# A nanobody against a guanylate cyclase domain-containing protein

Target sequence: MIEHVRKIFFGLDIVGFNQTGRTDIACLDMRRGLYDALGRALAAGSLEAESYDLLDRGDGIMAVIDESVELHTVASRVVPALTSAIHEYNHSARPDAQIRLRAALHSGDVFRDDHGYVGRHVSHAFRLLDGPELRGTLAASVAVLALAVSESAWRELEPPTPGGPEFTSILISTKERAARAWVAEFGASPALVG

Starting nanobody sequence: EVQLVESGGGLVQPGGSLRLSCTTSTSLSSILEVGWYRQAPGKQRELVASIFGGGPTYYADSMKGRFTISRDNARNTVFLEMNNLTTEDTAVYYCNAALFSDGRRTKHYWGQGTQVTVSS

Predicted complex (target, then binder):
Amino acid sequence: MIEHVRKIFFGLDIVGFNQTGRTDIACLDMRRGLYDALGRALAAGSLEAESYDLLDRGDGIMAVIDESVELHTVASRVVPALTSAIHEYNHSARPDAQIRLRAALHSGDVFRDDHGYVGRHVSHAFRLLDGPELRGTLAASVAVLALAVSESAWRELEPPTPGGPEFTSILISTKERAARAWVAEFGASPALVG
Amino acid sequence: EVQLVESGGGLVQPGGSLRLSCTTSTSLSSILEVGWYRQAPGKQRELVASIFGGGPTYYADSMKGRFTISRDNARNTVFLEMNNLTTEDTAVYYCNAALFSDGRRTKHYWGQGTQVTVSS
Repeated sequence: MIEHVRKIFFGLDIVGFNQTGRTDIACLDMRRGLYDALGRALAAGSLEAESYDLLDRGDGIMAVIDESVELHTVASRVVPALTSAIHEYNHSARPDAQIRLRAALHSGDVFRDDHGYVGRHVSHAFRLLDGPELRGTLAASVAVLALAVSESAWRELEPPTPGGPEFTSILISTKERAARAWVAEFGASPALVG
Repeated sequence: EVQLVESGGGLVQPGGSLRLSCTTSTSLSSILEVGWYRQAPGKQRELVASIFGGGPTYYADSMKGRFTISRDNARNTVFLEMNNLTTEDTAVYYCNAALFSDGRRTKHYWGQGTQVTVSS
């Protein structure tokens, strides 16, 4: 069965998950920590129990969220709650199991079959998540999480709330054209440690 | 297929306490999340509290301080202790478990529910 559906893609990758010197036990702790933190964040965003699929990627998760959920809820409630949950996890975690996240937020139409989600919008979500621009942003920061928002998702968001995170426009390069995205950092302040 | 059985509901006076139980047919260690939800007549189902595979918990804002979620892994049981109950807590309470099914996709399983009635 092939279905054409609109979804929100919220992707997460753990920085340096496979870096040299990290033990298998630390990797298992980080994975459990990420799933627990994401679950708490989704609950804090009041997402219905069956409004999302979590797709495991080993070193990260792609949350495919139903179209009934507003992008604003993800950006303004889920992401801050996730940041807080990661701070809490890190407070108790061993030094070699600390988590910092790259995150990507995208929306678009995709096809779904019995094996998963297929289409250019899935590919775009992963390109945004894995791109050198987002990697560079977090590498230059003390933040716990860096979020990249695609142009399509940005157009669906309500105007930024005063006092919220500052988003900076960037260009994501491809070999055929550039695409615009917006990046913000979360959890750079000690006051966000939960 | 995962089965969930709720118990512990009943009639209680305002200010009273109840302890709900949710027993799962599979090991709690293989479950991403077990959550308690409630639904009052004519209202939408709402999350009350969750406990996650690693032990962290979450409480809806209106439940903080009055409700406690916990688990007993040996008995595959998740508990919801409800204190200082009011008539607004009257609802059917449902247990929900989330876990991976079909490899990489999450699936939710629901119990049949247990009635909680707070009345003088």

The site on this guanylate cyclase domain-containing protein has a helical part (R32, Y35, D36, G39, R40, A43, A44), a loop (A49, E50) and a strand part (Y52 through D56, with R112 and Y117 nearby). In the starting design, the binder's CDR2 lies against the helix, CDR1 reaches target Y35, and CDR3 runs along the strand and loop. Framework residues L47 and W110 meet target A43 and E50, respectively.

Residues are numbered sequentially along each chain, not by an antibody scheme. Every substitution is in the binder, and the parent sequence is the best design so far. All structures and binding effects here are computed rather than measured, so they may be mistaken.

## CDR2 and the target helix

Step 1 is F52→Y. Binder F52 rests against target D36, G39 and R40, and the substitution adds a hydroxyl to its ring. The predicted consequence is that binding improves. The tyrosine keeps the same packing and adds a hydrogen bond to the backbone of target G39. Glycine leaves the helix backbone exposed, which probably lets the ring lie close while the hydroxyl finds a partner. This variant becomes the parent sequence.

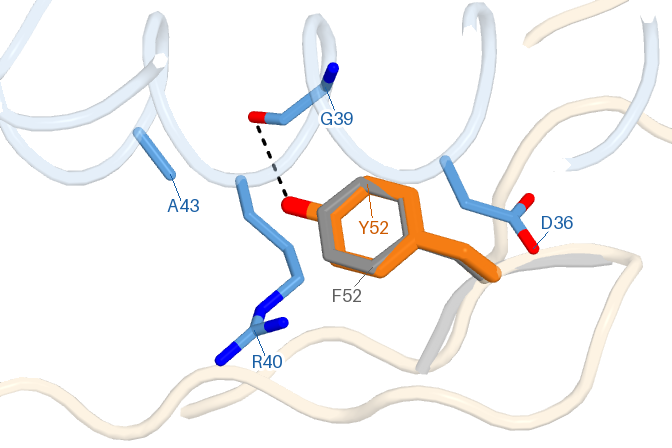
F52→Y beside target D36, G39, R40 and A43, with the old side chain in gray, the new one in orange and target residues in blue. Here and below, any dashes link polar atoms that lie close in one sampled model; a bond that most other predictions lack is treated as absent in the text.

Step 2, Y52→K, replaces that ring and its bond to target G39 with a flexible, positively charged chain. Versus the parent sequence, Y52→K is predicted to bind far worse. No reliable pose emerges. Although target D36 offers a negative charge, R40 is also close, and lysine probably cannot replace a flat ring lying on the helix.

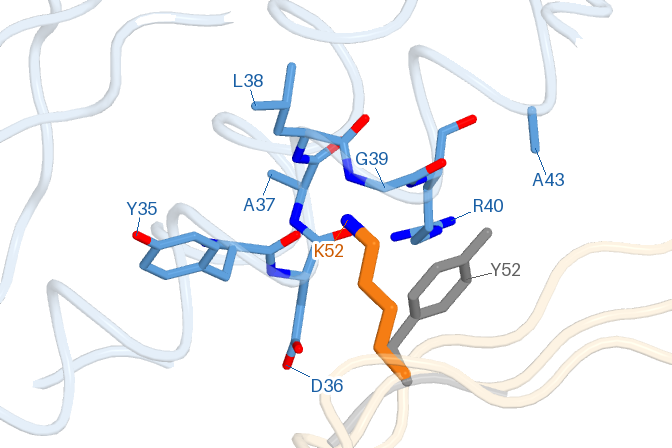
Y52→K with the target helix around D36, G39 and R40.

Step 3, Y52→H, puts a smaller aromatic ring where tyrosine covers target D36, G39 and R40. It is worth a look because it greatly impairs modelled binding. The complex has no dependable geometry, so aromatic character alone seems insufficient. Histidine is shorter and more polar than either phenylalanine or tyrosine, and may cover too little of the helix.

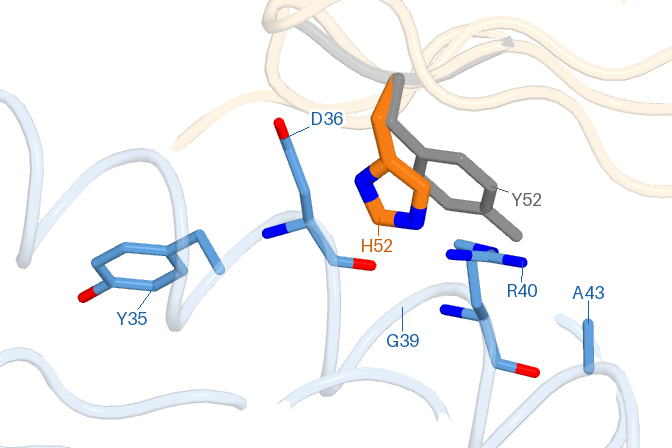
Y52→H near target Y35, D36, G39, R40 and A43.

Step 4 is T57→E. Binder T57 hydrogen-bonds through its backbone to target R40. The computed effect on binding is strongly unfavorable, and the binder cannot be placed with confidence. A backbone bond could in principle survive the substitution, so the contacts do not explain the loss. Threonine's branched side chain may help hold this stretch in shape.

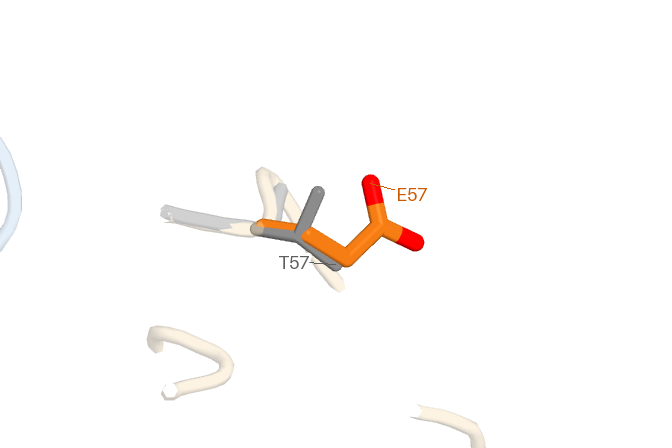
T57→E, with no target residue close enough to be drawn.

Step 5 is G53→L, at a binder glycine that only grazes target R32 and D36. For the binder carrying it, the predicted association is heavily disfavored relative to the parent sequence. There is no trustworthy pose to inspect. Leucine may crowd the helix, or the loop may need backbone angles that only glycine adopts easily.

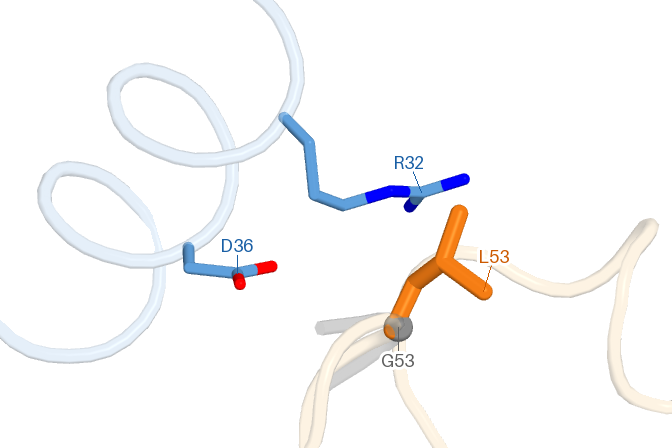
G53→L beside target R32 and D36.

Step 6 is Y58→L. Binder Y58 lies over target A43 and A44. If this substitution is made, the binder is expected to bind far worse, and its placement becomes uncertain. Two alanines present a shallow nonpolar surface, which a broad ring probably covers better than a short, branched chain does.

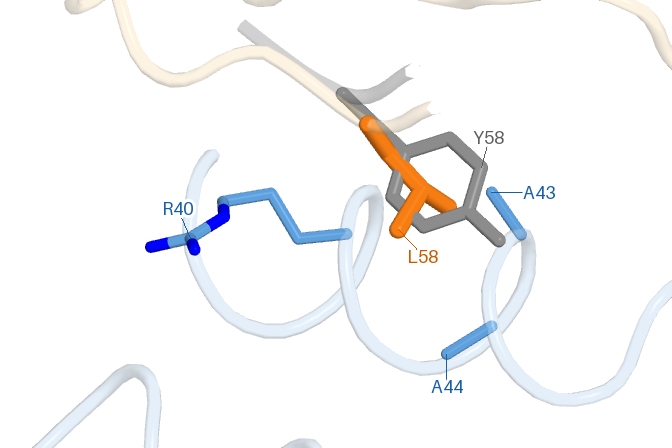
Y58→L near target R40, A43 and A44.

Step 7, Y52→S, keeps a hydroxyl but removes the ring that sits on target D36, G39 and R40. Predicted binding worsens sharply, with no convincing arrangement of the two chains. Serine is probably too short either to pack on the helix or to carry its hydroxyl to the G39 backbone.

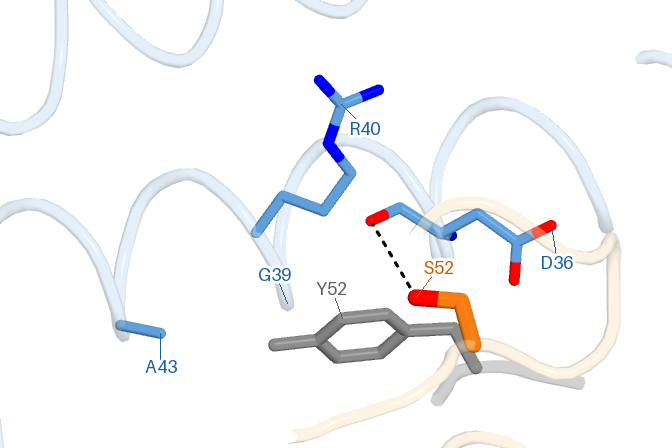
Y52→S with target D36, G39, R40 and A43.

## CDR3 and CDR1 around target Y35

Step 8 is F100→R. Binder F100 in CDR3 packs against target Y35 and D56, spanning the helix and strand. Versus the parent sequence, the variant binds much worse in the model, and no clear pose is found. Arginine could in principle pair with D56, but the position seems to need a nonpolar ring more than a complementary charge.

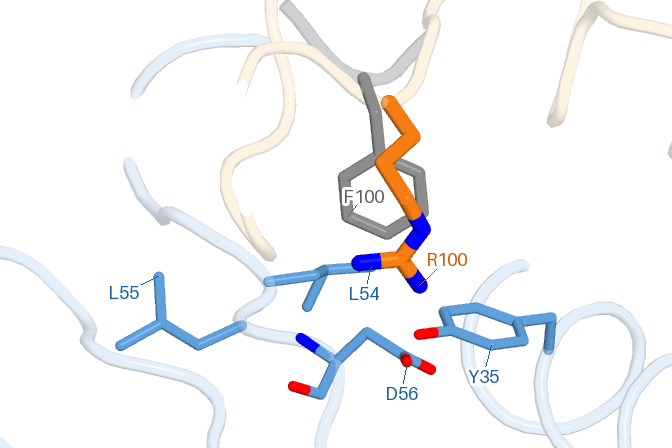
F100→R among target Y35, L54, L55 and D56.

Step 9, S101→P, alters a binder residue that has no persistent contact with the target. It merits attention because it severely impairs predicted binding. The pose is unresolved, and no direct contact accounts for that. Proline restricts the backbone and removes an amide hydrogen, so it may distort CDR3 right beside F100.

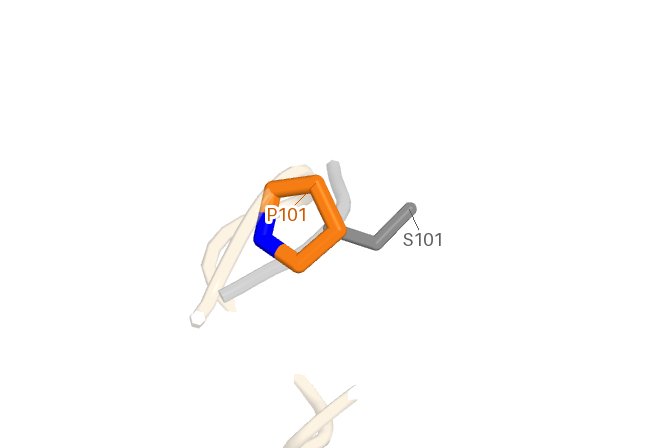
S101→P, with no target residue near enough to appear.

Step 10 is L32→V. Binder L32 in CDR1 leans on target Y35. The modelled effect is highly unfavorable, leaving no well-defined complex. Valine is also hydrophobic, but it is one carbon shorter and branches next to the backbone, so it may fail to reach the tyrosine ring.

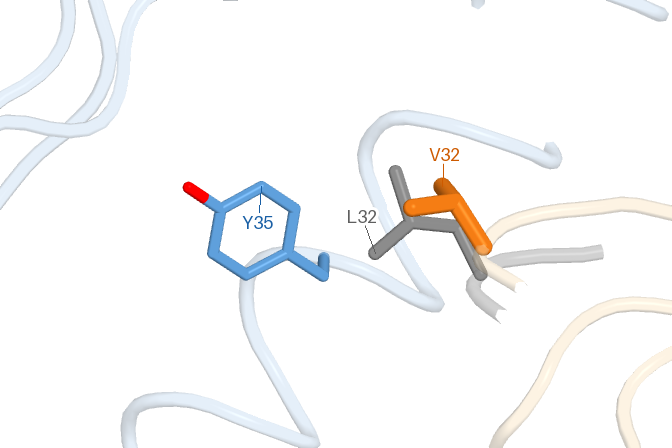
L32→V next to target Y35.

Step 11, F100→Y, adds a hydroxyl to the binder ring that contacts target Y35 and D56. The predicted association is strongly disfavored relative to the parent sequence, and no pose can be trusted. The same chemical change helps at binder position 52, but here the hydroxyl may lack room or a suitable partner. Together with the arginine result, this suggests a snug site that disfavors longer, polar-tipped side chains.

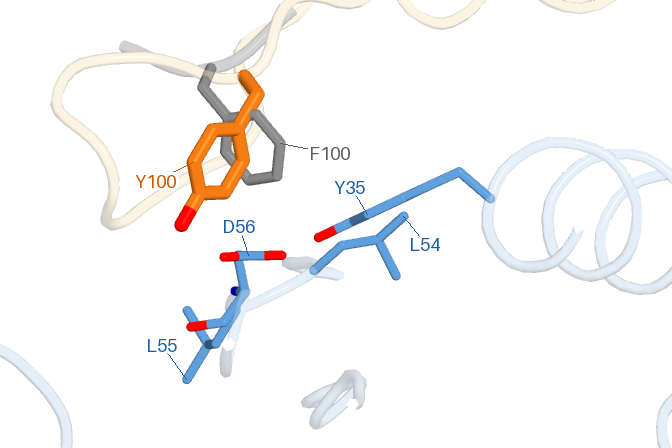
F100→Y among target Y35, L54, L55 and D56.

## CDR2 beside target D36

Step 12 is G53→D, which places an acid where the binder's glycine lightly brushes target R32 and D36. With this substitution, the binder is expected to bind far worse, and it has no settled position on the target. Repulsion from D36 may contribute. Since neutral leucine also fares badly, the simpler inference is that this position has little tolerance for a side chain.

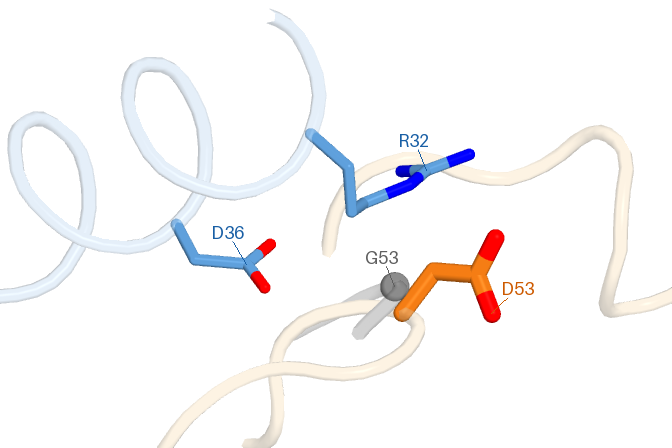
G53→D beside target R32 and D36.

Step 13, Y52→P, exchanges the tyrosine on target D36, G39 and R40 for a small ring tied into the backbone. Computed binding worsens greatly, without a credible pose. Proline may bend the loop, but like lysine, histidine and serine it also lacks the six-membered aromatic ring that this position appears to need.

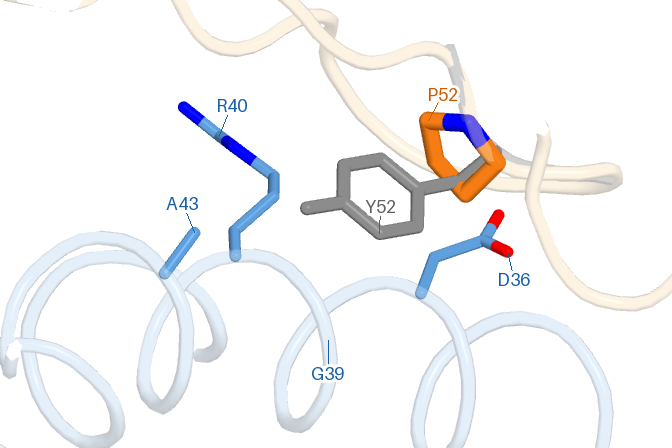
Y52→P with target D36, G39, R40 and A43.

## CDR3 along the target strand

Step 14 is T106→S. Binder T106 packs against target L54 and hydrogen-bonds to its backbone. Versus the parent sequence, T106→S is predicted to bind better. Serine keeps both interactions and gains a backbone-to-backbone hydrogen bond with L54, while binder H108 loses its packing against target E50. Removing the methyl group may let CDR3 settle closer to the strand. The parent sequence now carries F52→Y + T106→S.

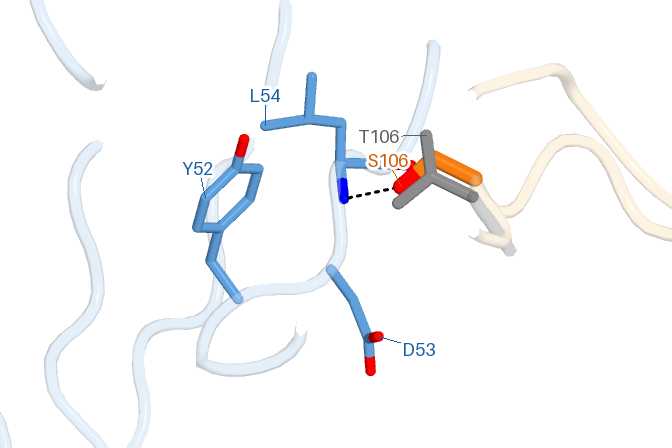
T106→S alongside target Y52, D53 and L54.

Step 15, A98→L, enlarges a binder residue that makes no lasting contact with the target. It is worth a look because it improves predicted binding. Leucine only just reaches target Y52 and L54, and binder H108 regains its packing against target E50. Such light contacts do not fully explain the gain, though leucine may fill spare space and steady CDR3. A98→L joins the parent sequence.

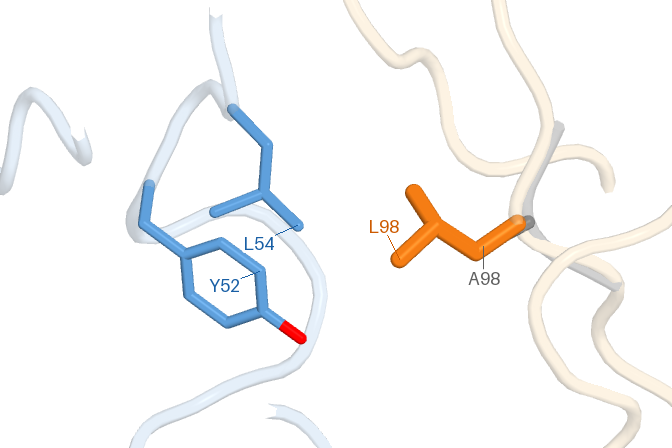
A98→L near target Y52 and L54.

## The CDR2 glycines

Step 16 is G55→S. Binder G55 follows two other glycines and makes only a glancing contact with target D36. The predicted effect on binding is strongly unfavorable, and the docking becomes unreliable. So faint a contact does not account for the result. The turn may depend on glycine's backbone freedom, which even a small side chain restricts.

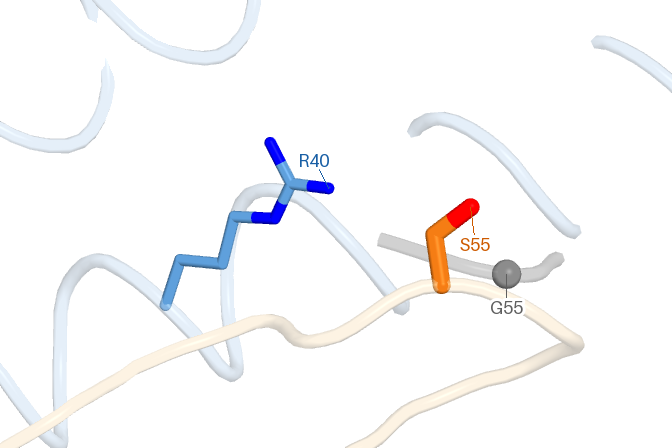
G55→S near target R40.

## The resulting interface

The best design carries F52→Y + A98→L + T106→S. It is predicted to bind far better than the starting nanobody, and its modelled interface is confident.

Final sequence: EVQLVESGGGLVQPGGSLRLSCTTSTSLSSILEVGWYRQAPGKQRELVASIYGGGPTYYADSMKGRFTISRDNARNTVFLEMNNLTTEDTAVYYCNALLFSDGRRSKHYWGQGTQVTVSS

Most starting contacts persist. The finished model also shows binder Y37 and W110 packing against target A49, and the backbone of binder G53 bonding to target D36. The initial hydrogen bond from binder R104 to the backbone of target D56 no longer appears. These differences cannot be assigned to any one substitution.

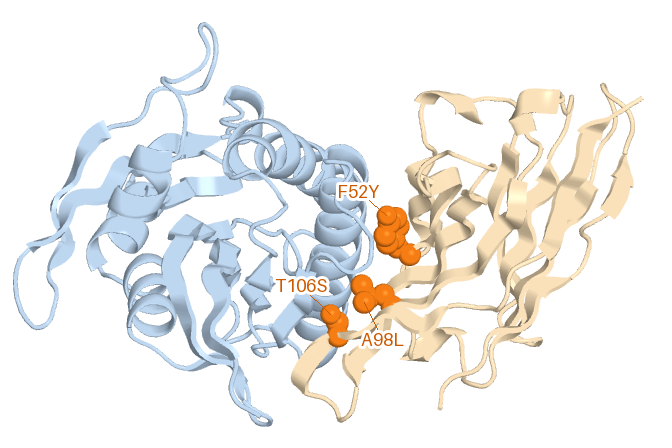
The whole final complex, with the target in pale blue, the binder in pale orange and the side chains that differ from the start as orange spheres.

## What this target wants from a binder

On the helix, the predictions favor broad aromatic rings. Binder position 52 does best with tyrosine, which covers target D36, G39 and R40 and bonds to the G39 backbone, while binder Y58 covers target A43 and A44. Around target Y35, they favor leucine at binder position 32 and phenylalanine at 100.

Along the strand, they favor serine at binder position 106, hydrogen-bonded to the backbone of target L54, and the larger nonpolar leucine over alanine at 98. Binder R105 forms a salt bridge with target D53, though it also sits near the like-charged target R112. Binder H108 and W110 hold target A49 and E50, and binder L47 rests on target A43. These supporting positions are not varied here, so their preferences remain open.

The predictions disfavor giving up the rings at binder positions 52 and 58, shortening L32, and putting a polar or charged tip at 100. They also favor keeping binder G53, G55, T57 and S101, which probably shape the loops despite making little side-chain contact. A nearby opposite charge on the target is a poor guide by itself, since none of the charged substitutions tried improves predicted binding.